# Substitutions in a nanobody designed against a DUF4115 domain-containing protein

Target, a DUF4115 domain-containing protein from Chromobacteriaceae (possibly a single domain): MADAASGHIQLNAQQAAWISVIDATGKKLQYGTLEAGSSKELTGTPPFQLKIGNAAQVQLSFNGQPVALTDKIRGTTAKIELK

Starting nanobody, numbered sequentially along the chain: QVQLVESGGGLVQAGDSLRLSCAASGRTDSIYAEAWFRQAPGKEREFVAAILWSTGITYYADSVRGRFTISKDNAKNTVNLRMNSLKSEDTAIYYCAAKTLSSLFNAKKDEYYDYWGQGTQVTVSS

Co-folded model of the target and the binder:
């Protein structure tokens, strides 16, 4: 049963990537390295603060919609808020 | 319940191309990911390629990247592996595998796959 205030995040790592996902309540839904080949789904309270290392190797979706990271990358890391 | 049947294996020469198909039947709407693994005699089963059904995201083993292409045909419920520039090292039984639940898994690891085909032999002679 879906929470009306919930947001859903999908992460797919082509190569190992350090990823932080913190929801509005401060909960660390993801904090650490995803291995190459990892597929992970997260549910929490928007807005979410994301920091994605090795971002060119990560695909991100929010509520079923792909989120472009390429223009958010500074060096190898992307920071993005999802709401 | 998902059933997987591989086809398209055979004997080819090094440098040739070959196309494997994996036909899925049963509760195919529950499939989250499908993959190819292979096992040569005396070796552990190893990952080849995977595709996520809904998103089309693909994964490849380093040894096949650039030579093999995994794709899906939604109308036929098939996943195909096109293998170009085959080498003798590609000789193996190729298995199709499917994952039906999606919370957390690693697409490259065989322990995460729930359903498996019986395999199709690919032999690459030099």
């Amino acid at each position: 049963m879906a929470d009306a205030a919930s947001g859903h995040i999908q992460l797919n790592a082509q190569q190992a990537a350090w990823i932080s996902v913190i929801d509005a309540t401060g909960k660390k839904l993801q904090y650490g390295t995803l291995e190459a080949g990892s597929s992970k789904e997260l549910t929490g309270t928007p807005p979410f603060q994301l920091k994605i290392g090795n971002a060119a190797q990560v695909q991100l979706s929010f509520n079923g919609q792909p989120v472009a990271l390429t223009d958010k990358i500074r060096g190898t890391t992307a920071k993005i808020e999802l709401k | 319940q998902v059933q997987l049947v591989e086809s398209g294996g055979g004997l080819v020469q090094a440098g040739d191309s070959l196309r494997l198909s994996c036909a899925a039947s049963g509760r195919t709407d529950s499939i989250y990911a499908e993959a190819w693994f292979r096992q040569a005699p005396g070796k552990e089963r190893e990952f080849v390629a995977a595709i996520l059904w809904s998103t089309g995201i693909t994964y490849y083993a380093d040894s096949v990247r650039g030579r093999f292409t995994i794709s899906k045909d939604n109308a036929k419920n098939t996943v195909n592996l096109r293998m170009n520039s085959l080498k003798s090292e590609d000789t193996a039984i190729y298995y199709c595998a499917a994952k039906t639940l999606s919370s957390l898994f690693n697409a490259k690891k065989d322990e995460y796959y729930d359903y498996w085909g019986q395999g199709t032999q690919v032999t690459v002679s030099s």

All structures and binding outcomes described here come from computation, not experiment.

## L104D

The first mutant replaces leucine with aspartate in the binder's CDR3. The starting design has no reliable pose, so L104 has no assignable contacts. Once L104D is in place, the binder is predicted to bind far more tightly, and this becomes the best design so far. D104 rests against target K40, forms a salt bridge with it and hydrogen-bonds to the backbone of target E41. These polar interactions, unavailable to a leucine side chain, probably anchor the loop.

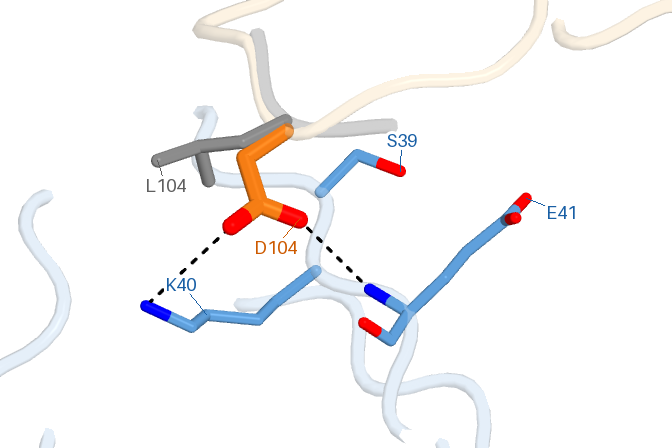
L104D beside target S39, K40 and E41, with the old side chain gray, the new one orange and target residues blue. Throughout, dashed lines are the polar contacts of just the one model drawn; the text counts only contacts that most of the models share.

## I57S and Y59Q

In CDR2, binder I57 lies against target N12 and Q59. Binder Y59 contacts target Q14 and G37 and hydrogen-bonds to N12 and the S38 backbone. Relative to the best design so far, predicted binding deteriorates sharply, and both substitutions are dropped. No reliable pose remains. Smaller polar side chains may sacrifice needed packing, though their effects cannot be separated.

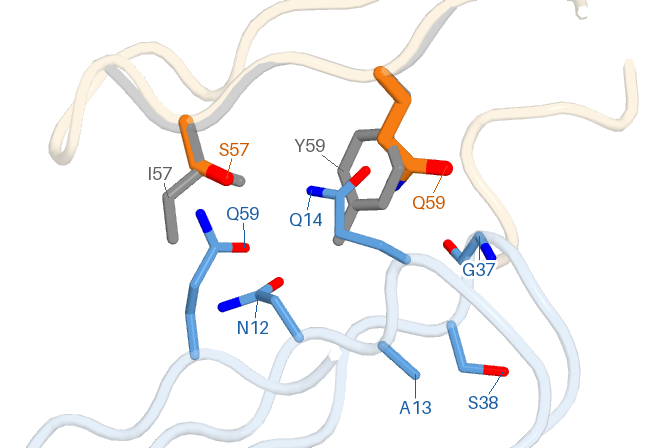
I57S and Y59Q overlaid on the earlier pose, near target N12, Q14, G37, S38 and Q59.

## L52T and K108E

Binder L52, in CDR2, grazes target N12 and S39, while K108, in CDR3, leans on target G37. The mutant is expected to be a far looser binder than the best design so far and is discarded. It cannot be placed with confidence. Charge reversal near target E35 could be responsible, but so could the branched threonine at 52.

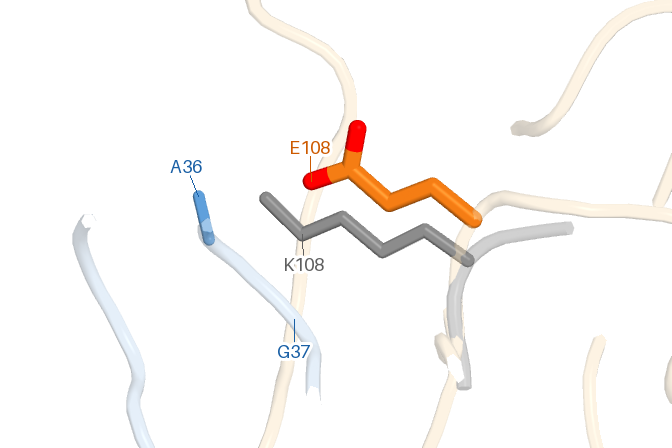
K108E beside target A36 and G37.

## Y32M and D104N

Binder Y32, in CDR1, hydrogen-bonds to target Q10 and E41, and D104 engages target K40 and the E41 backbone. With both substitutions made, the binder is predicted to bind about as before, and neither is kept. M32 has no stable contact. N104 loses the salt bridge but retains the packing and backbone hydrogen bond, suggesting that hydrogen bonding matters more than charge here.

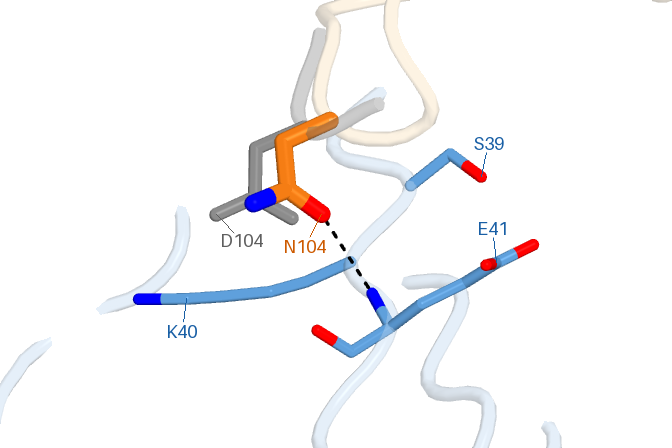
D104N beside target S39, K40 and E41.

## K108H

Binder K108, which contacts target G37, becomes histidine. Predicted binding improves, and the mutant carrying L104D and K108H becomes the best design so far. H108 lies against both A36 and G37, so its compact ring may fit this small-residue target loop better than a flexible lysine. The salt bridge from binder D104 to target K40 disappears, again suggesting that it is dispensable.

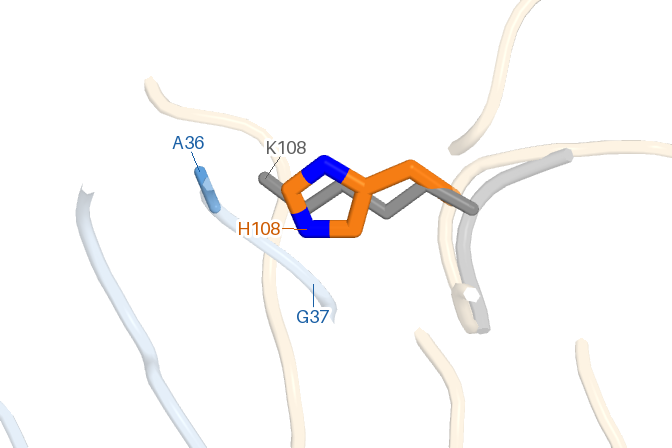
K108H beside target A36 and G37.

## F105W

Binder F105, in CDR3, sits against target S39, and their backbones are hydrogen-bonded. The tryptophan mutant is modelled as far looser than the best design so far and is rejected. W105 keeps these contacts and adds a hydrogen bond to S39, but binder Y32 and Y59 lose their hydrogen bonds to target E41 and the S38 backbone, respectively. The larger ring probably disturbs the surrounding fit.

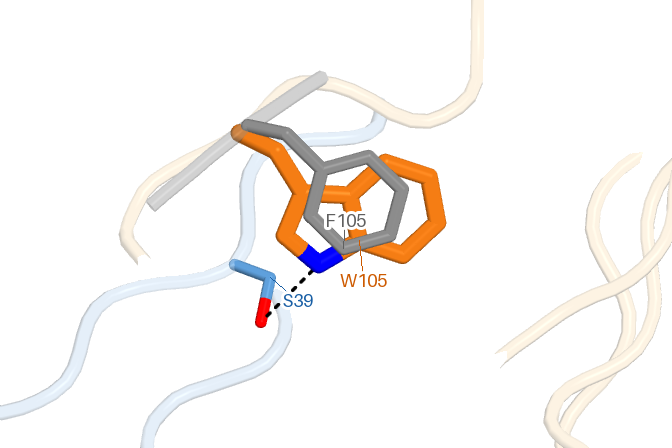
F105W beside target S39.

## H108G

This substitution removes the binder side chain that covers target A36 and G37. Once glycine is introduced, the binder is predicted to bind more loosely, so H108 stays. G108 makes no lasting contact, which supports a role for the ring's packing, although added loop flexibility may also contribute.

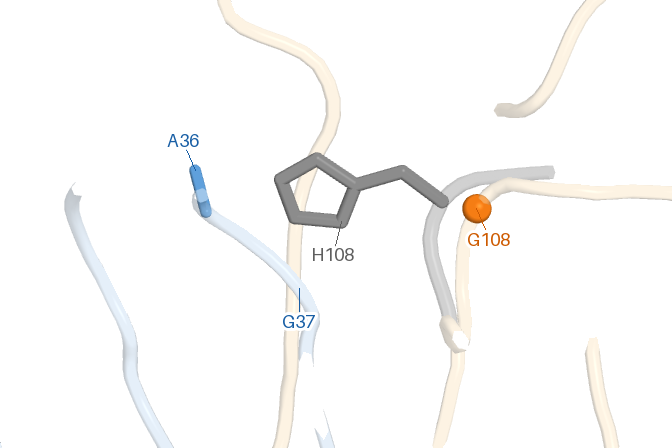
H108G beside target A36 and G37.

## E111Y

Binder E111 lies in CDR3 and has no persistent target contact. Relative to the best design so far, computed binding is essentially unchanged, and the substitution is not retained. Y111 does not engage the target either, which may explain the tolerance. The salt bridge between binder K109 and target E35 is lost without evident cost.

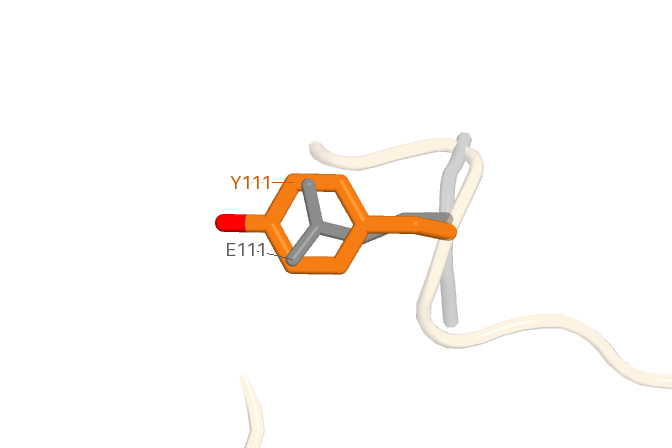
E111Y, with no target residue near enough to be drawn.

## Y32S

Binder Y32, now hydrogen-bonded only to target E41, is shortened to serine. The mutant is expected to bind on par with the best design so far, which stays unchanged. S32 has no stable target contact. Together with the earlier mutant containing M32, this suggests that the tyrosine contributes little.

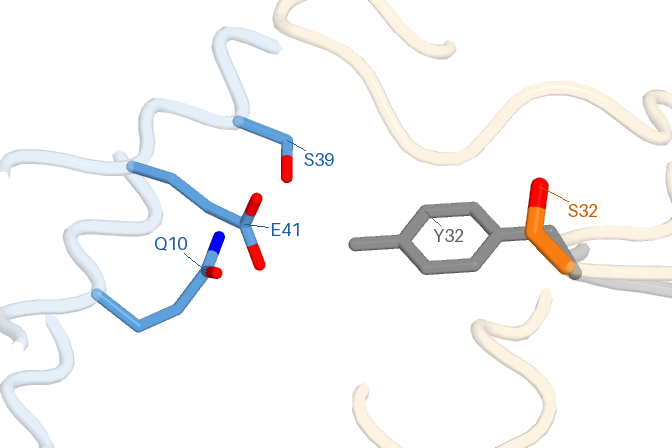
Y32S with target Q10, S39 and E41.

## L52K

Binder L52, in light contact with target N12 and S39, becomes lysine. With L52K in place, the binder is predicted to hold the target more loosely, and leucine is retained. K52 hydrogen-bonds to both residues, but binder Y59 no longer rests on target Q14. That lost packing, or the cost of partly burying a charge, may outweigh the new bonds.

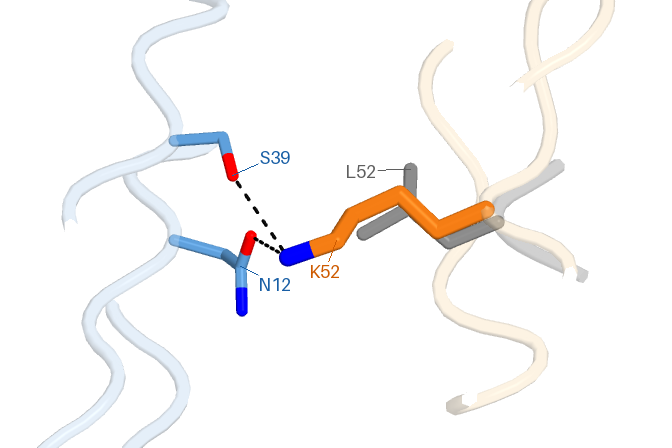
L52K beside target N12 and S39.

## I57R

Arginine replaces binder I57, which nestles against target N12 and Q59. Compared with the best design so far, predicted binding falls steeply, and the substitution is dropped. The mutant has no dependable pose. A long, charged side chain probably cannot reproduce the compact packing of isoleucine, even against polar neighbours.

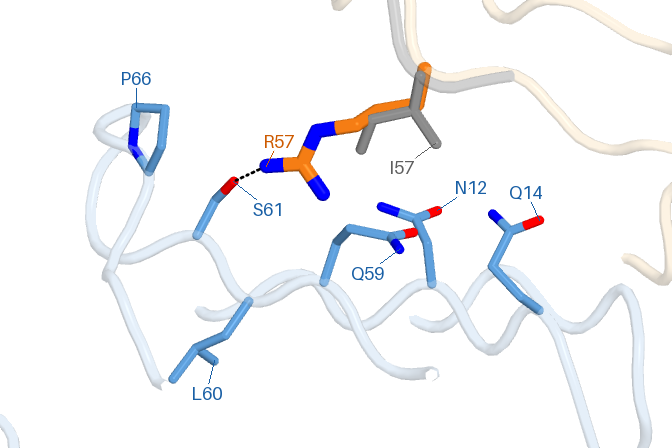
I57R among target residues including N12, Q14 and Q59.

## D104L

This mutant restores the starting leucine in place of binder D104, which contacts target K40 and hydrogen-bonds to the E41 backbone. It is predicted to be far looser than the best design so far, so D104 stays. L104 still touches K40 but lacks the hydrogen bond. Because the salt bridge is already absent, that bond is the likelier source of aspartate's advantage.

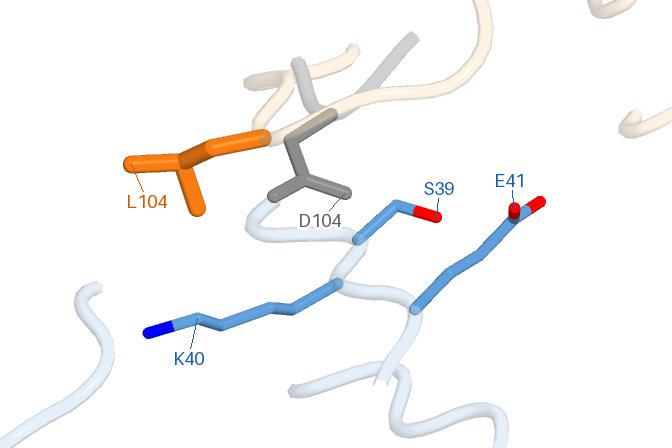
D104L beside target S39, K40 and E41.

## I57S and Y59R

Binder I57 contacts target N12 and Q59, while binder Y59 spans target N12, Q14, G37 and S38. Once both are replaced, the binder is expected to bind far more loosely, and the pair is discarded. No trustworthy pose emerges. Arginine may be a poor substitute for the aromatic ring, but both mutants at binder position 59 include I57S, which alone could explain their losses.

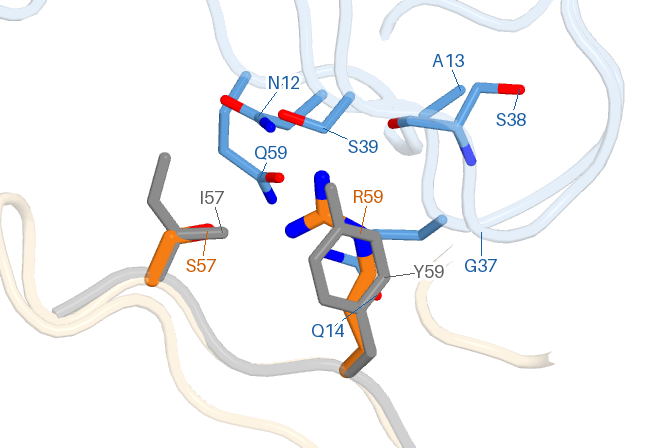
I57S and Y59R overlaid on the earlier pose, near target N12, Q14, G37, S38 and Q59.

## D104I

Isoleucine replaces binder D104, the partner of target K40 and the E41 backbone. Against the best design so far, modelled binding deteriorates greatly, and aspartate is kept. I104 leans on E41 without a hydrogen bond. As with leucine, nonpolar contact apparently cannot replace a polar link to the target strand.

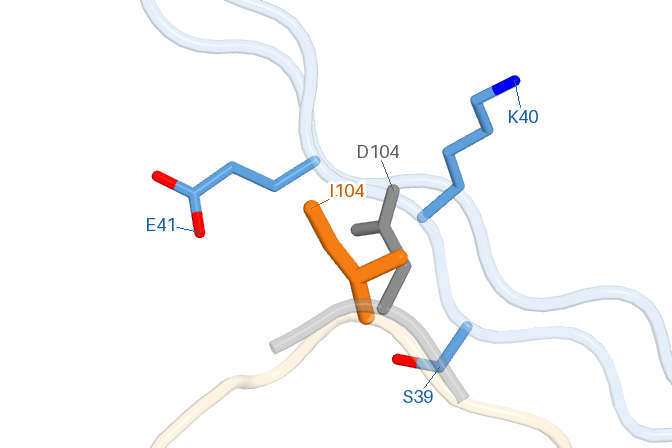
D104I beside target S39, K40 and E41.

## A107L

Binder A107, in CDR3, shares a main-chain hydrogen bond with target G37. The leucine mutant is predicted to be a much weaker binder than the best design so far and is rejected. Its placement on the target is uncertain. The closely paired backbones probably leave too little room for a larger side chain.

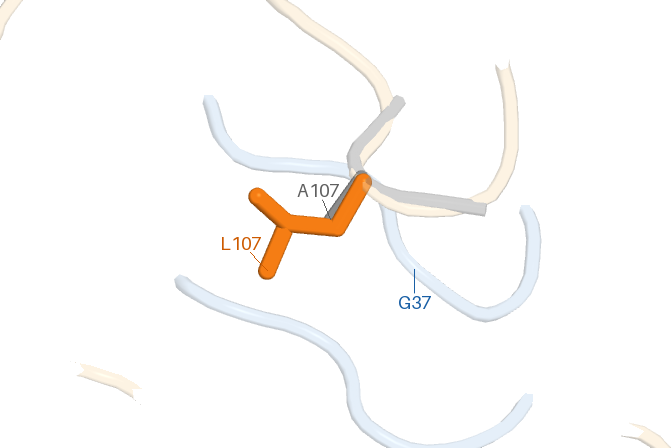
A107L beside target G37.

## T100V and D104L

In CDR3, binder T100 has no stable target contact, whereas D104 holds target K40 and the E41 backbone. With both substitutions present, the binder is computed to bind far more loosely, and neither is carried forward. V100 makes no lasting contact, L104 keeps only the K40 packing, and binder Y32 gains a hydrogen bond to target S39. D104L alone gives a large loss, so the effect of T100V is unresolved.

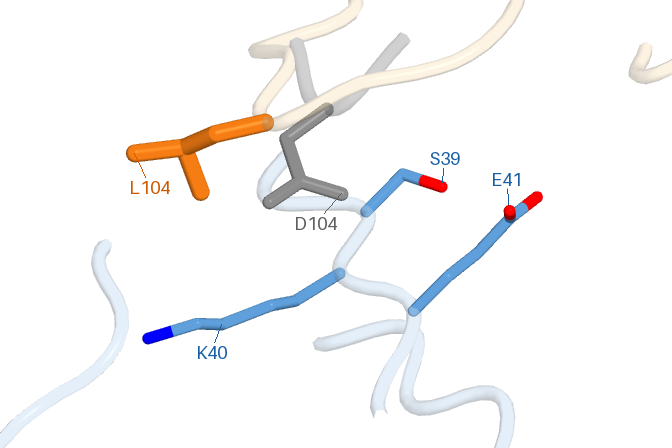
D104L in the double mutant, beside target S39, K40 and E41.

## T55N and S102K

Binder T55, in CDR2, has no persistent target contact, and S102, in CDR3, only brushes target E41. Predicted binding improves, and both substitutions join L104D and K108H in the best design so far. K102 forms a salt bridge with E41, while N55 remains unengaged. The new charge pair is a plausible explanation, but neither substitution is tested alone.

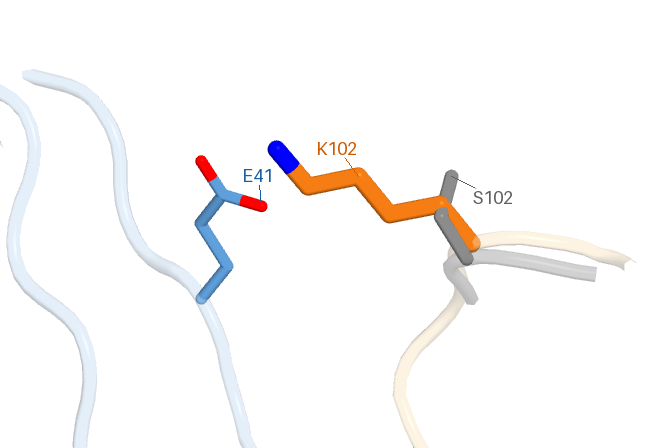
S102K beside target E41.

## F105W in the T55N and S102K background

Binder F105, still packed and backbone-paired with target S39, again becomes tryptophan. The mutant is expected to be far looser than the best design so far, and phenylalanine stays. W105 preserves those contacts and adds a hydrogen bond to S39. The contacts do not explain this loss, although excess bulk would fit both backgrounds.

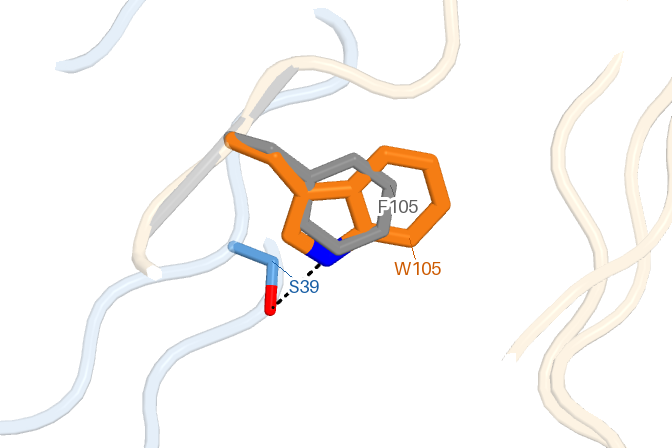
F105W beside target S39.

## The final design and what the predictions favor

The best design overall carries T55N, S102K, L104D and K108H. It has a confidently modelled interface and is predicted to bind far better than the starting nanobody.

Final sequence: QVQLVESGGGLVQAGDSLRLSCAASGRTDSIYAEAWFRQAPGKEREFVAAILWSNGITYYADSVRGRFTISKDNAKNTVNLRMNSLKSEDTAIYYCAAKTLKSDFNAHKDEYYDYWGQGTQVTVSS

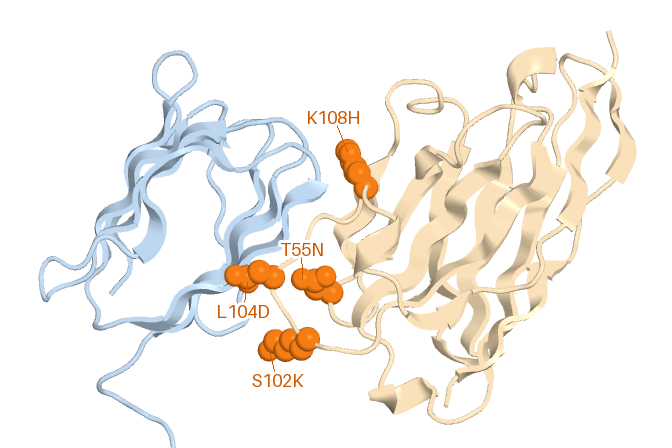
The final complex, with the target pale blue, the binder pale orange and side chains that differ from the start as orange spheres.

The predictions favor a CDR3 that follows target residues E35 to E41, with binder F105 and A107 pairing backbones with target S39 and G37. Position 104 suits a small polar side chain that hydrogen-bonds to the target E41 backbone, either aspartate or apparently asparagine. Histidine at 108 covers target A36 and G37 better than lysine or glycine. Lysine at 102, favored together with N55, complements target E41. Binder N106 hydrogen-bonds to target E35 and the A36 backbone, and binder K109 forms a salt bridge with E35, though neither position is varied.

In CDR2, the predictions favor keeping the compact, hydrophobic I57 against target N12 and Q59, and probably the aromatic Y59 across target N12, Q14, G37 and S38. Between them, the backbone of binder T58 hydrogen-bonds to target Q14. Binder positions 32 and 111 tolerate the substitutions tried.

The predictions argue against aliphatic residues at 104, greater bulk at 105 or 107, lysine at 52 and arginine at 57. Added hydrogen bonds, as with K52 and W105, do not ensure tighter predicted binding and must be weighed against the fit of the surrounding interface.